# Side-chain swaps in a minibinder against an HPt domain protein

The target was an HPt domain-containing protein from the Terrabacteria group, possibly one domain of a longer chain. Its site was mostly helical, mixing hydrophobic side chains with charged and polar ones.

Target sequence: MTATLADKLAPYGIDYVDAMDRFGDNAELYERLALKYLDDAHLVALQAAMEAKDYSEGYSQAHALKGVAGNLSFKDLFQCAALVSDALYAGEYEAAAEHMPEVERTHNLVIQGLEAWKDGRL

Starting binder, 64 residues: SLRERLRRRLEEFRNADDDEDLFFVVADYKGEIDEEELAEVVEEYIEDVPDEDLREAIRRIIRR

Co-folded model of the target and the binder:
């Protein structure tokens, strides 16, 4: 049985089926935009903000990360980033910090999937 | 203002001749600026983007 690209990307939290709906089946465009995420700095900035307890900056970065992840169909990363963003907006800073490991885990899975895709290793 | 900051970000990436970065700028500002205001500013910058599918992808961020 031959796995589809959607099947291969799904374990990394990359929802290719949803992506094709968002991008009008333009797989080439989606691939180019998704691969640009490899250079995205929102998580690094979010981590720095949380370390500094700069929760205003942390909110801005979590919200931006959520926006990017949602629009690139990184389903699990989107959900985790939303939890951090919502917690920071509500002033629940300890709850936000408790969500950070899952943001990092889901981000790392997306990175692994994108690197495999880029290198032809899917 | 947020409107002015958005315009500077859009202009910065447009001048770098990388239309795809506009997608990420718009995604960054969605939910921070009023939806109608975001649409108004963004349409000004994407009207000359030749990739119709990229234009539509950017518009979908706003409409979501």
């Amino acid at each position: 049985m031959t796995a589809t690209l959607a099947d291969k990307l799904a374990p990394y939290g990359i929802d290719y089926v949803d992506a094709m709906d968002r991008f009008g089946d333009n797989a080439e465009l989606y691939e180019r935009l998704a691969l640009k995420y490899l250079d995205d700095a929102h998580l690094v900035a979010l981590q720095a903000a949380m370390e500094a307890k700069d929760y205003s900056e942390g909110y801005s970065q979590a919200h931006a990360l959520k926006g990017v992840a949602g629009n690139l169909s990184f389903k699990d990363l989107f959900q985790c980033a939303a939890l951090v963003s919502d917690a920071l907006y509500a002033g629940e800073y300890e709850a936000a910090a408790e969500h950070m490991p899952e943001v990092e885990r889901t981000h790392n899975l997306v990175i692994q999937g994108l690197e495999a895709w880029k290198d032809g290793r899917l | 203002s947020l409107r002015e900051r958005l315009r500077r970000r859009l202009e910065e990436f447009r001048n770098a001749d990388d239309d795809e970065d506009l997608f990420f700028v718009v995604a960054d500002y969605k939910g921070e600026i009023d939806e109608e205001e975001l649409a108004e500013v963004v349409e000004e910058y994407i009207e000359d983007v030749p990739d119709e599918d990229l234009r539509e992808a950017i518009r979908r961020i706003i409409r979501r």

All structures and outcomes here reflect how a prediction model saw the interface, and none was measured. Each round made one or more swaps in the incumbent, the best design up to that point.

1. E20A left predicted affinity about the same and was not kept. In binder helix 2, Glu20 had formed a salt bridge with target Arg32 and rested against Leu33 and Lys36. Alanine reached only Lys36, suggesting that the bridge was dispensable.

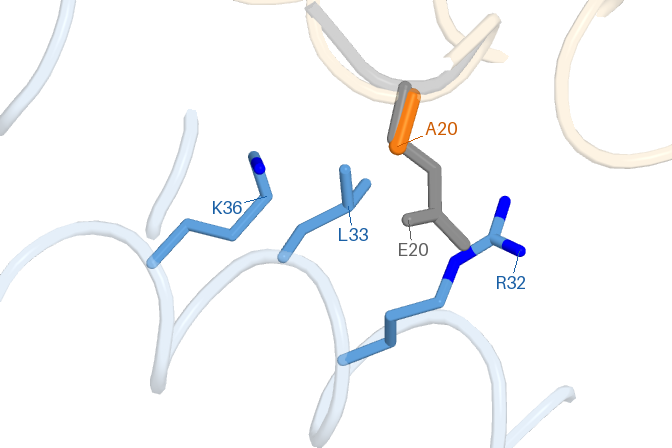
E20A, with the old side chain in gray, the new one in orange and target Arg32, Leu33 and Lys36 in blue. Only one of the repeated predictions is pictured each time, with dashes for its possible hydrogen bonds; the text follows the consensus of the predictions, so the two can differ.

2. A27G made no clear difference to predicted binding, so the starting design stayed. Binder Ala27, in helix 2, had leaned on target Val68, whereas glycine only grazed Gly67, Val68 and Asn71. The methyl group apparently contributed little.

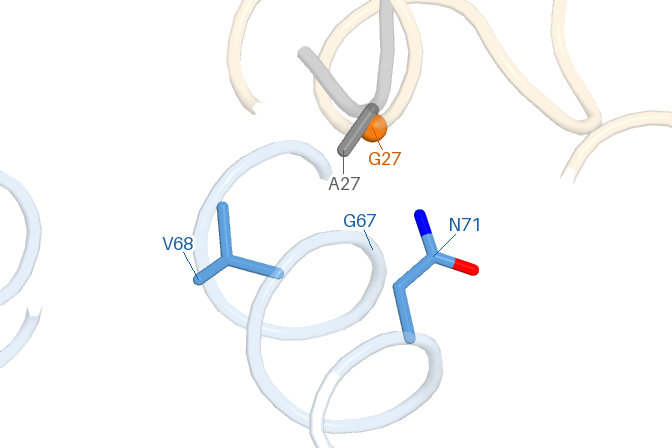
A27G beside target Gly67, Val68 and Asn71.

3. I61W was predicted to weaken binding and was dropped. Tryptophan in helix 4 kept isoleucine's contact with target Asn71 and added a hydrogen bond to it. Elsewhere, hydrogen bonds to target His42 and Asn26 disappeared and binder Lys30 neared the like-charged target Arg22, so the bulky ring may have shifted the binder.

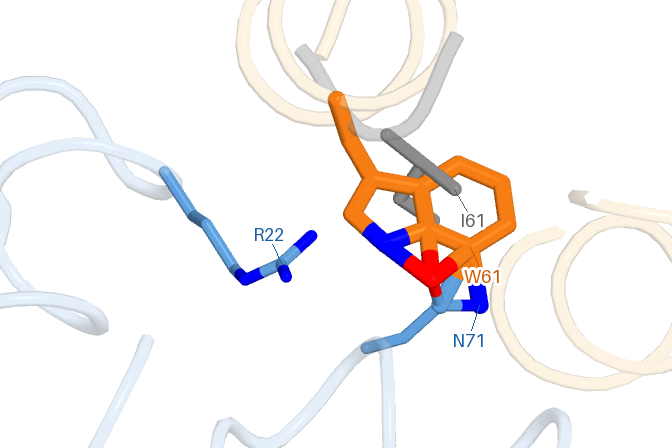
I61W near target Arg22 and Asn71, with the old binder overlaid on the new pose.

4. D53T brought a predicted loss and was discarded. In helix 4, aspartate's hydrogen bond to target Asn26 gave way to packing against Asn26 and Leu29, and binder Arg60 loosened its hold on target Asp21 and Arg22. Threonine, branched next to the backbone, may have suited this helical position poorly.

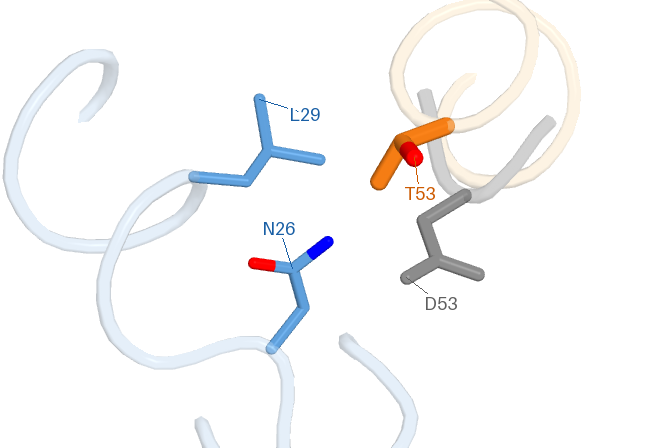
D53T with target Asn26 and Leu29.

5. With E32A, predicted affinity was higher, and this design became the incumbent. The binder's loop residue Glu32 had lain against target His63 and hydrogen-bonded to it, while alanine hardly reached it. The contacts did not explain the gain.

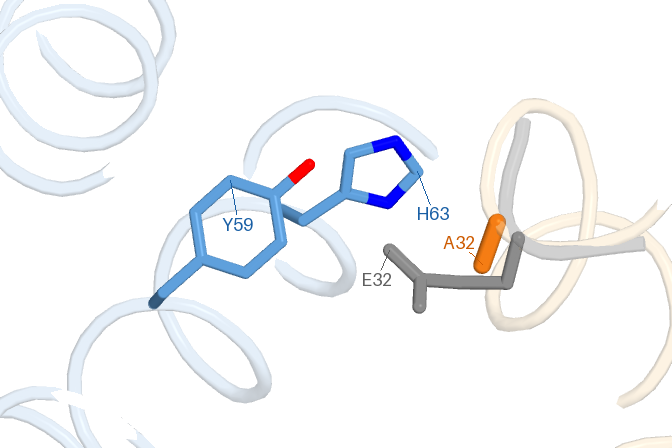
E32A near target Tyr59 and His63.

6. F23W was predicted to bind about as well as the incumbent and was not adopted. Like phenylalanine, tryptophan reached from helix 2 to target Phe23, Leu33, Asn71 and Leu72. The patch seemed to accept a larger ring, although binder Leu54 lost touch with target Leu29 and Leu33.

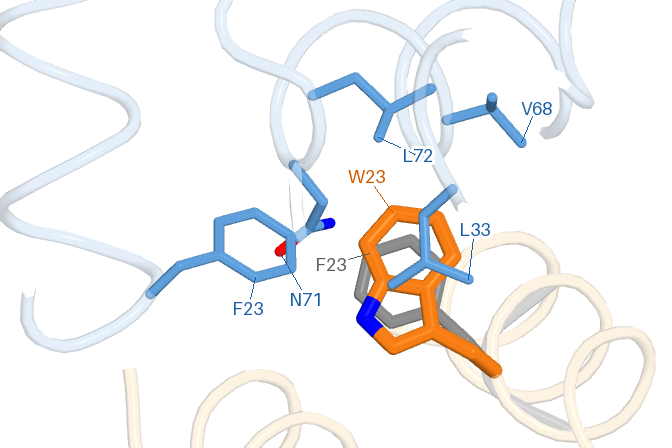
Binder F23W among target Phe23, Leu33, Val68, Asn71 and Leu72.

7. F23L caused a large predicted loss and was rejected. Leucine kept the ring's other partners but missed target Leu33, as did neighboring binder Phe24. A smaller, nonaromatic side chain probably could not span this patch.

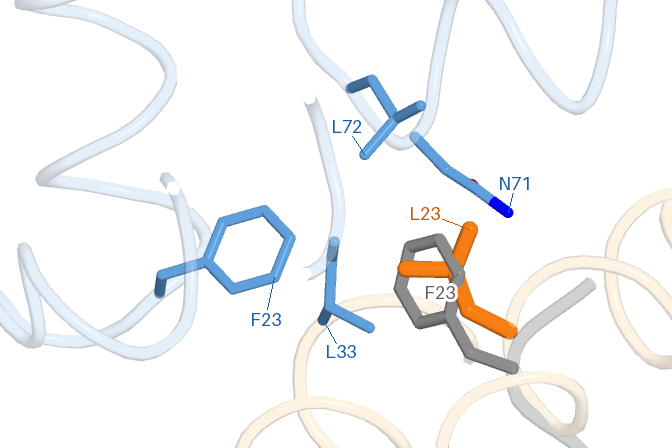
Binder F23L with target Phe23, Leu33, Asn71 and Leu72.

8. D28E was predicted to stabilize the complex and joined E32A in the incumbent. In binder helix 2, Asp28 had hydrogen-bonded to target His42 and touched Ala64. Glutamate packed against both and traded that bond for a backbone hydrogen bond to target His63. Its extra methylene may have allowed a more comfortable fit.

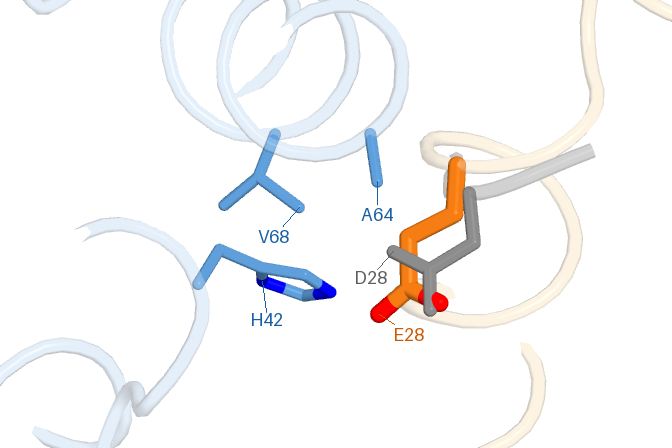
D28E beside target His42, Ala64 and Val68.

9. F23Y/K30Y left predicted affinity essentially unchanged, and neither swap was retained. Tyr23 on the binder preserved the ring contacts with target Phe23, Leu33 and Leu72, and hydrogen-bonded to the backbone of Asn71. Binder loop position 30 only brushed target His63, before and after.

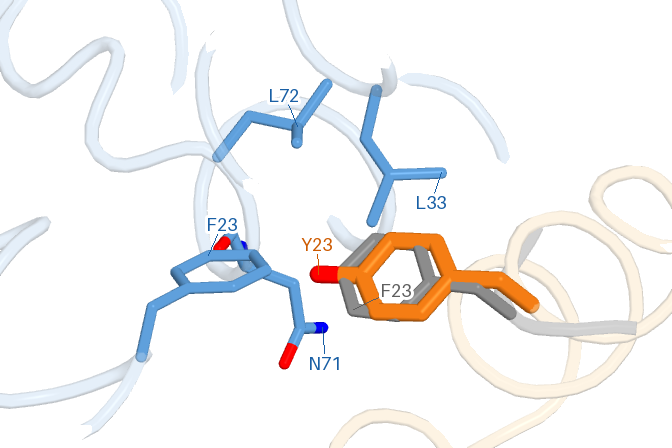
Binder F23Y among target Phe23, Leu33, Asn71 and Leu72.

10. The R60P variant was expected to be a weaker binder and was set aside. Binder Arg60 had hydrogen-bonded to the backbone of target Asp21 and Arg22, whereas proline made no lasting contact. Lacking an amide hydrogen, proline may have disturbed helix 4 itself.

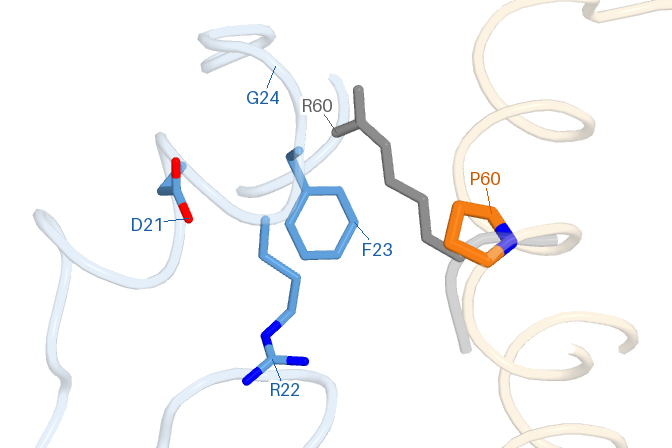
R60P opposite target Asp21, Arg22, Phe23 and Gly24.

11. E28R lowered predicted affinity, so glutamate stayed. Arginine still lay against target His42 and Ala64, but the backbone hydrogen bond to His63 was gone. New salt bridges from binder Arg64 to target Asp18 and Asp21 did not compensate. A long, positive side chain perhaps fitted poorly near the histidines.

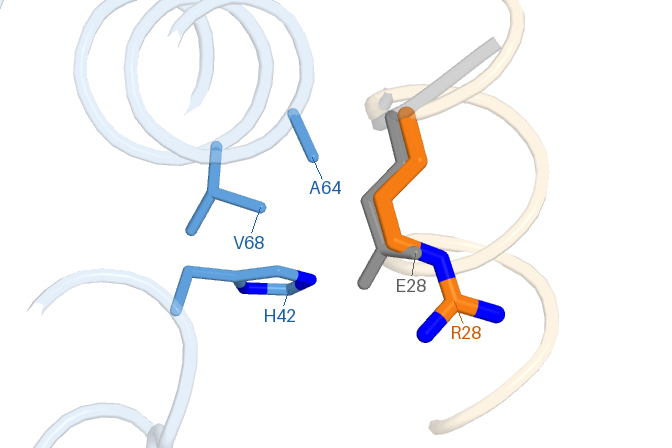
E28R with target His42, Ala64 and Val68.

12. F23L, now tried with D28E in place, was again predicted to weaken binding greatly and was dropped. Of the ring's target partners, leucine held only Asn71 and Leu72. Binder Phe24 once more parted from target Leu33, and binder Glu28 stopped packing against target His42, suggesting disruption along helix 2.

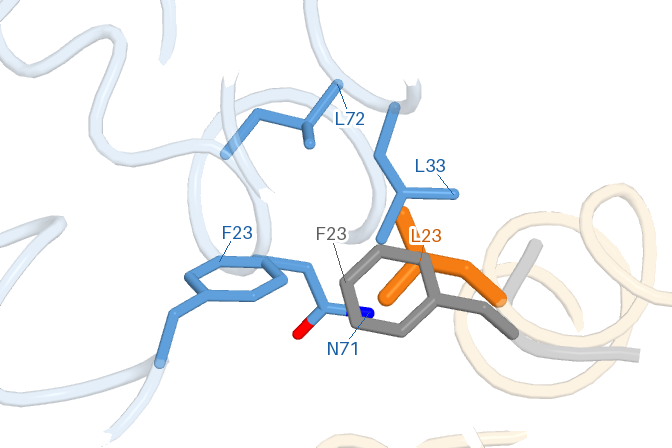
Binder F23L against target Phe23, Leu33, Asn71 and Leu72.

13. R64W was predicted to destabilize the complex and was not kept. The binder's terminal arginine had sat near the like-charged target Arg22, and tryptophan packed against that residue instead. This looked favorable, so the contacts left the loss unexplained.

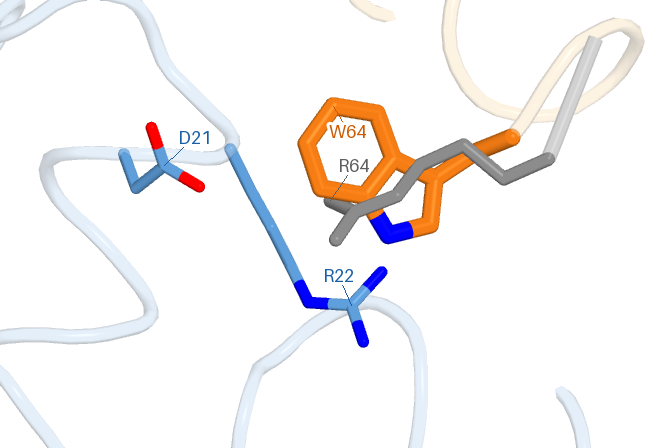
R64W near target Asp21 and Arg22.

14. For F23M, predicted affinity was far lower, and the incumbent stood. Methionine touched target Leu33 and Leu72 but gave up Phe23 and Asn71, while binder Phe24 again lost target Leu33. A flexible hydrophobic chain seemed no substitute for a broad, flat ring.

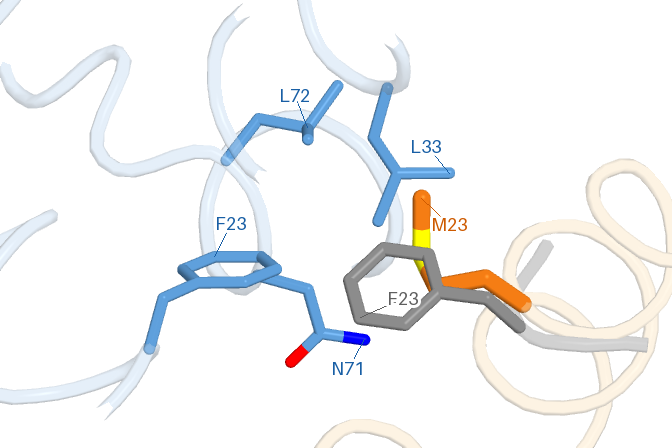
Binder F23M with target Phe23, Leu33, Asn71 and Leu72.

15. R60Q/R64E produced neither a predicted gain nor a loss and was not carried forward. Glutamine gave up the hydrogen bonds to the backbone of target Asp21 and Arg22. Glutamate removed a positive charge near that arginine without finding a steady partner. Either the effects offset each other or both were small.

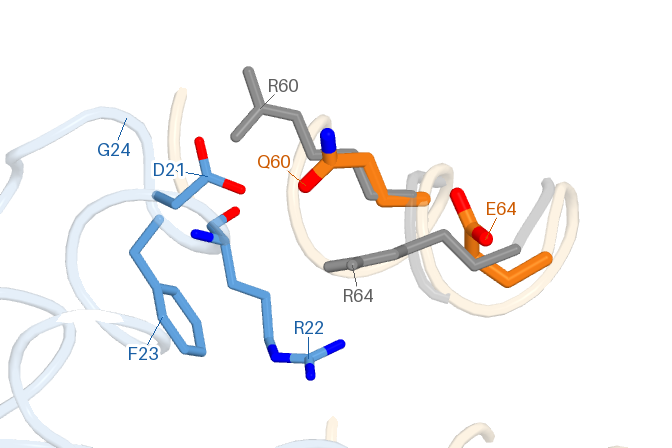
R60Q/R64E opposite target Asp21, Arg22, Phe23 and Gly24.

16. A27L/L54F was expected to be a much weaker binder and was rejected. Both enlarged side chains kept their target partners: Val68 and Asn71 for binder position 27, and Leu29 and Leu33 for position 54 in helix 4. However, binder Phe23, Phe24 and Glu28 lost packing with target Asn71, Leu33 and His42, respectively. Added bulk may have wedged helix 2 away, though neither swap could be blamed individually.

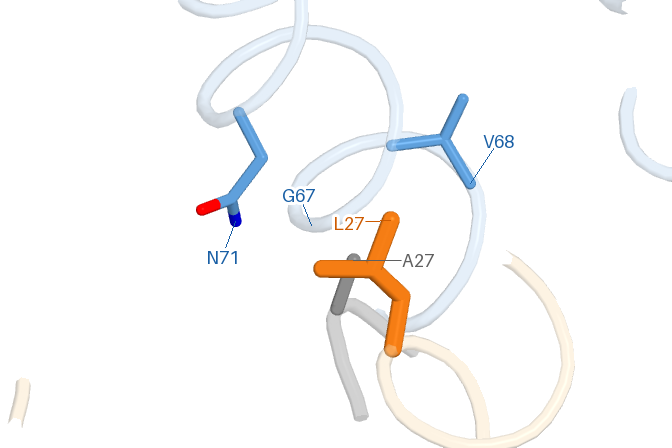
A27L beside target Gly67, Val68 and Asn71.

17. D53H held predicted affinity about level, and aspartate stayed. Histidine lost the hydrogen bond to target Asn26 and only skimmed Asn26 and Leu29. That bond therefore seemed optional, and the loss in round 4 more likely arose from threonine itself.

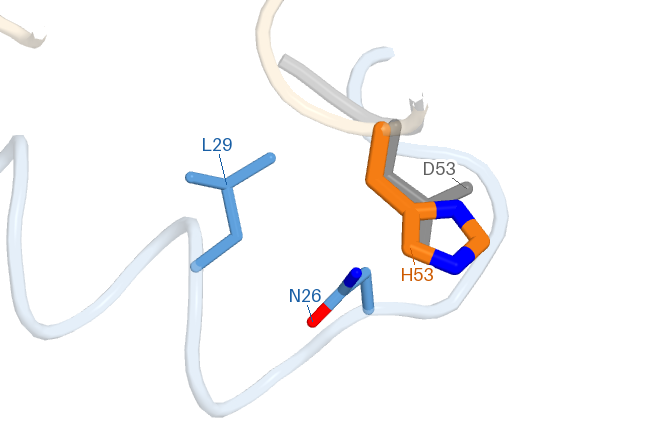
D53H near target Asn26 and Leu29.

18. E20D/F23W was predicted to strengthen binding and became the incumbent. Binder Asp20 kept the salt bridges to target Arg32 and Lys36, and binder Trp23 kept phenylalanine's partners. Binder Glu28 gained a hydrogen bond to target His42, and binder Ala32 settled against target His63, while some packing against target Leu29 and Leu72 was lost. F23W had been neutral in an earlier incumbent and E20D was never tried alone, so the credit belonged to the pair.

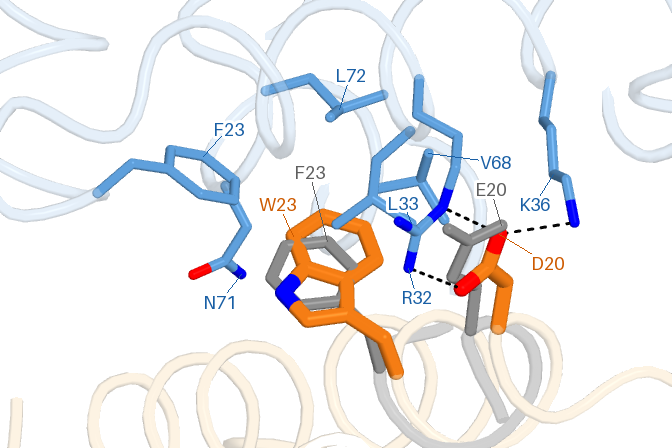
Binder E20D/F23W with target Phe23, Arg32, Leu33, Lys36, Val68, Asn71 and Leu72.

The best design overall carried E20D/F23W/D28E/E32A. Its predicted affinity was far higher than that of the starting binder, and its interface was modelled with confidence.

Final sequence: SLRERLRRRLEEFRNADDDDDLWFVVAEYKGAIDEEELAEVVEEYIEDVPDEDLREAIRRIIRR

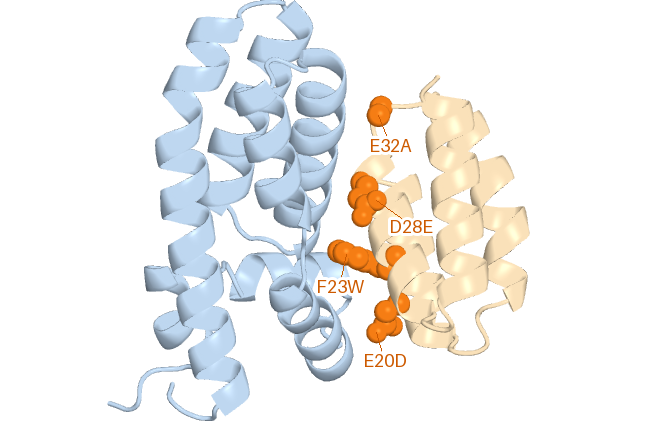
The final complex, with the target in pale blue, the binder in pale orange and side chains that differ from the start as orange spheres.

Above all, the predictions favored an aromatic ring at binder position 23, spanning target Phe23, Leu33, Asn71 and Leu72. Phenylalanine and tryptophan both served, as did tyrosine in a double swap, whereas leucine and methionine brought large predicted losses. Binder Phe24 appeared to share this core, since its contact with target Leu33 vanished in every large loss. A small residue sufficed at binder position 27.

Around that core, the predictions favored a binder with glutamate at 28, facing target His42 and Ala64, and alanine at 32, beside target His63. Aspartate at 20, facing target Arg32 and Lys36, was favored together with tryptophan at 23. Individual salt bridges and hydrogen bonds were often expendable. The binder changes to avoid, as modelled, were nonaromatic residues at 23, arginine at 28, threonine at 53, proline at 60, tryptophan at 61 or 64, and extra bulk at 27 and 54 together.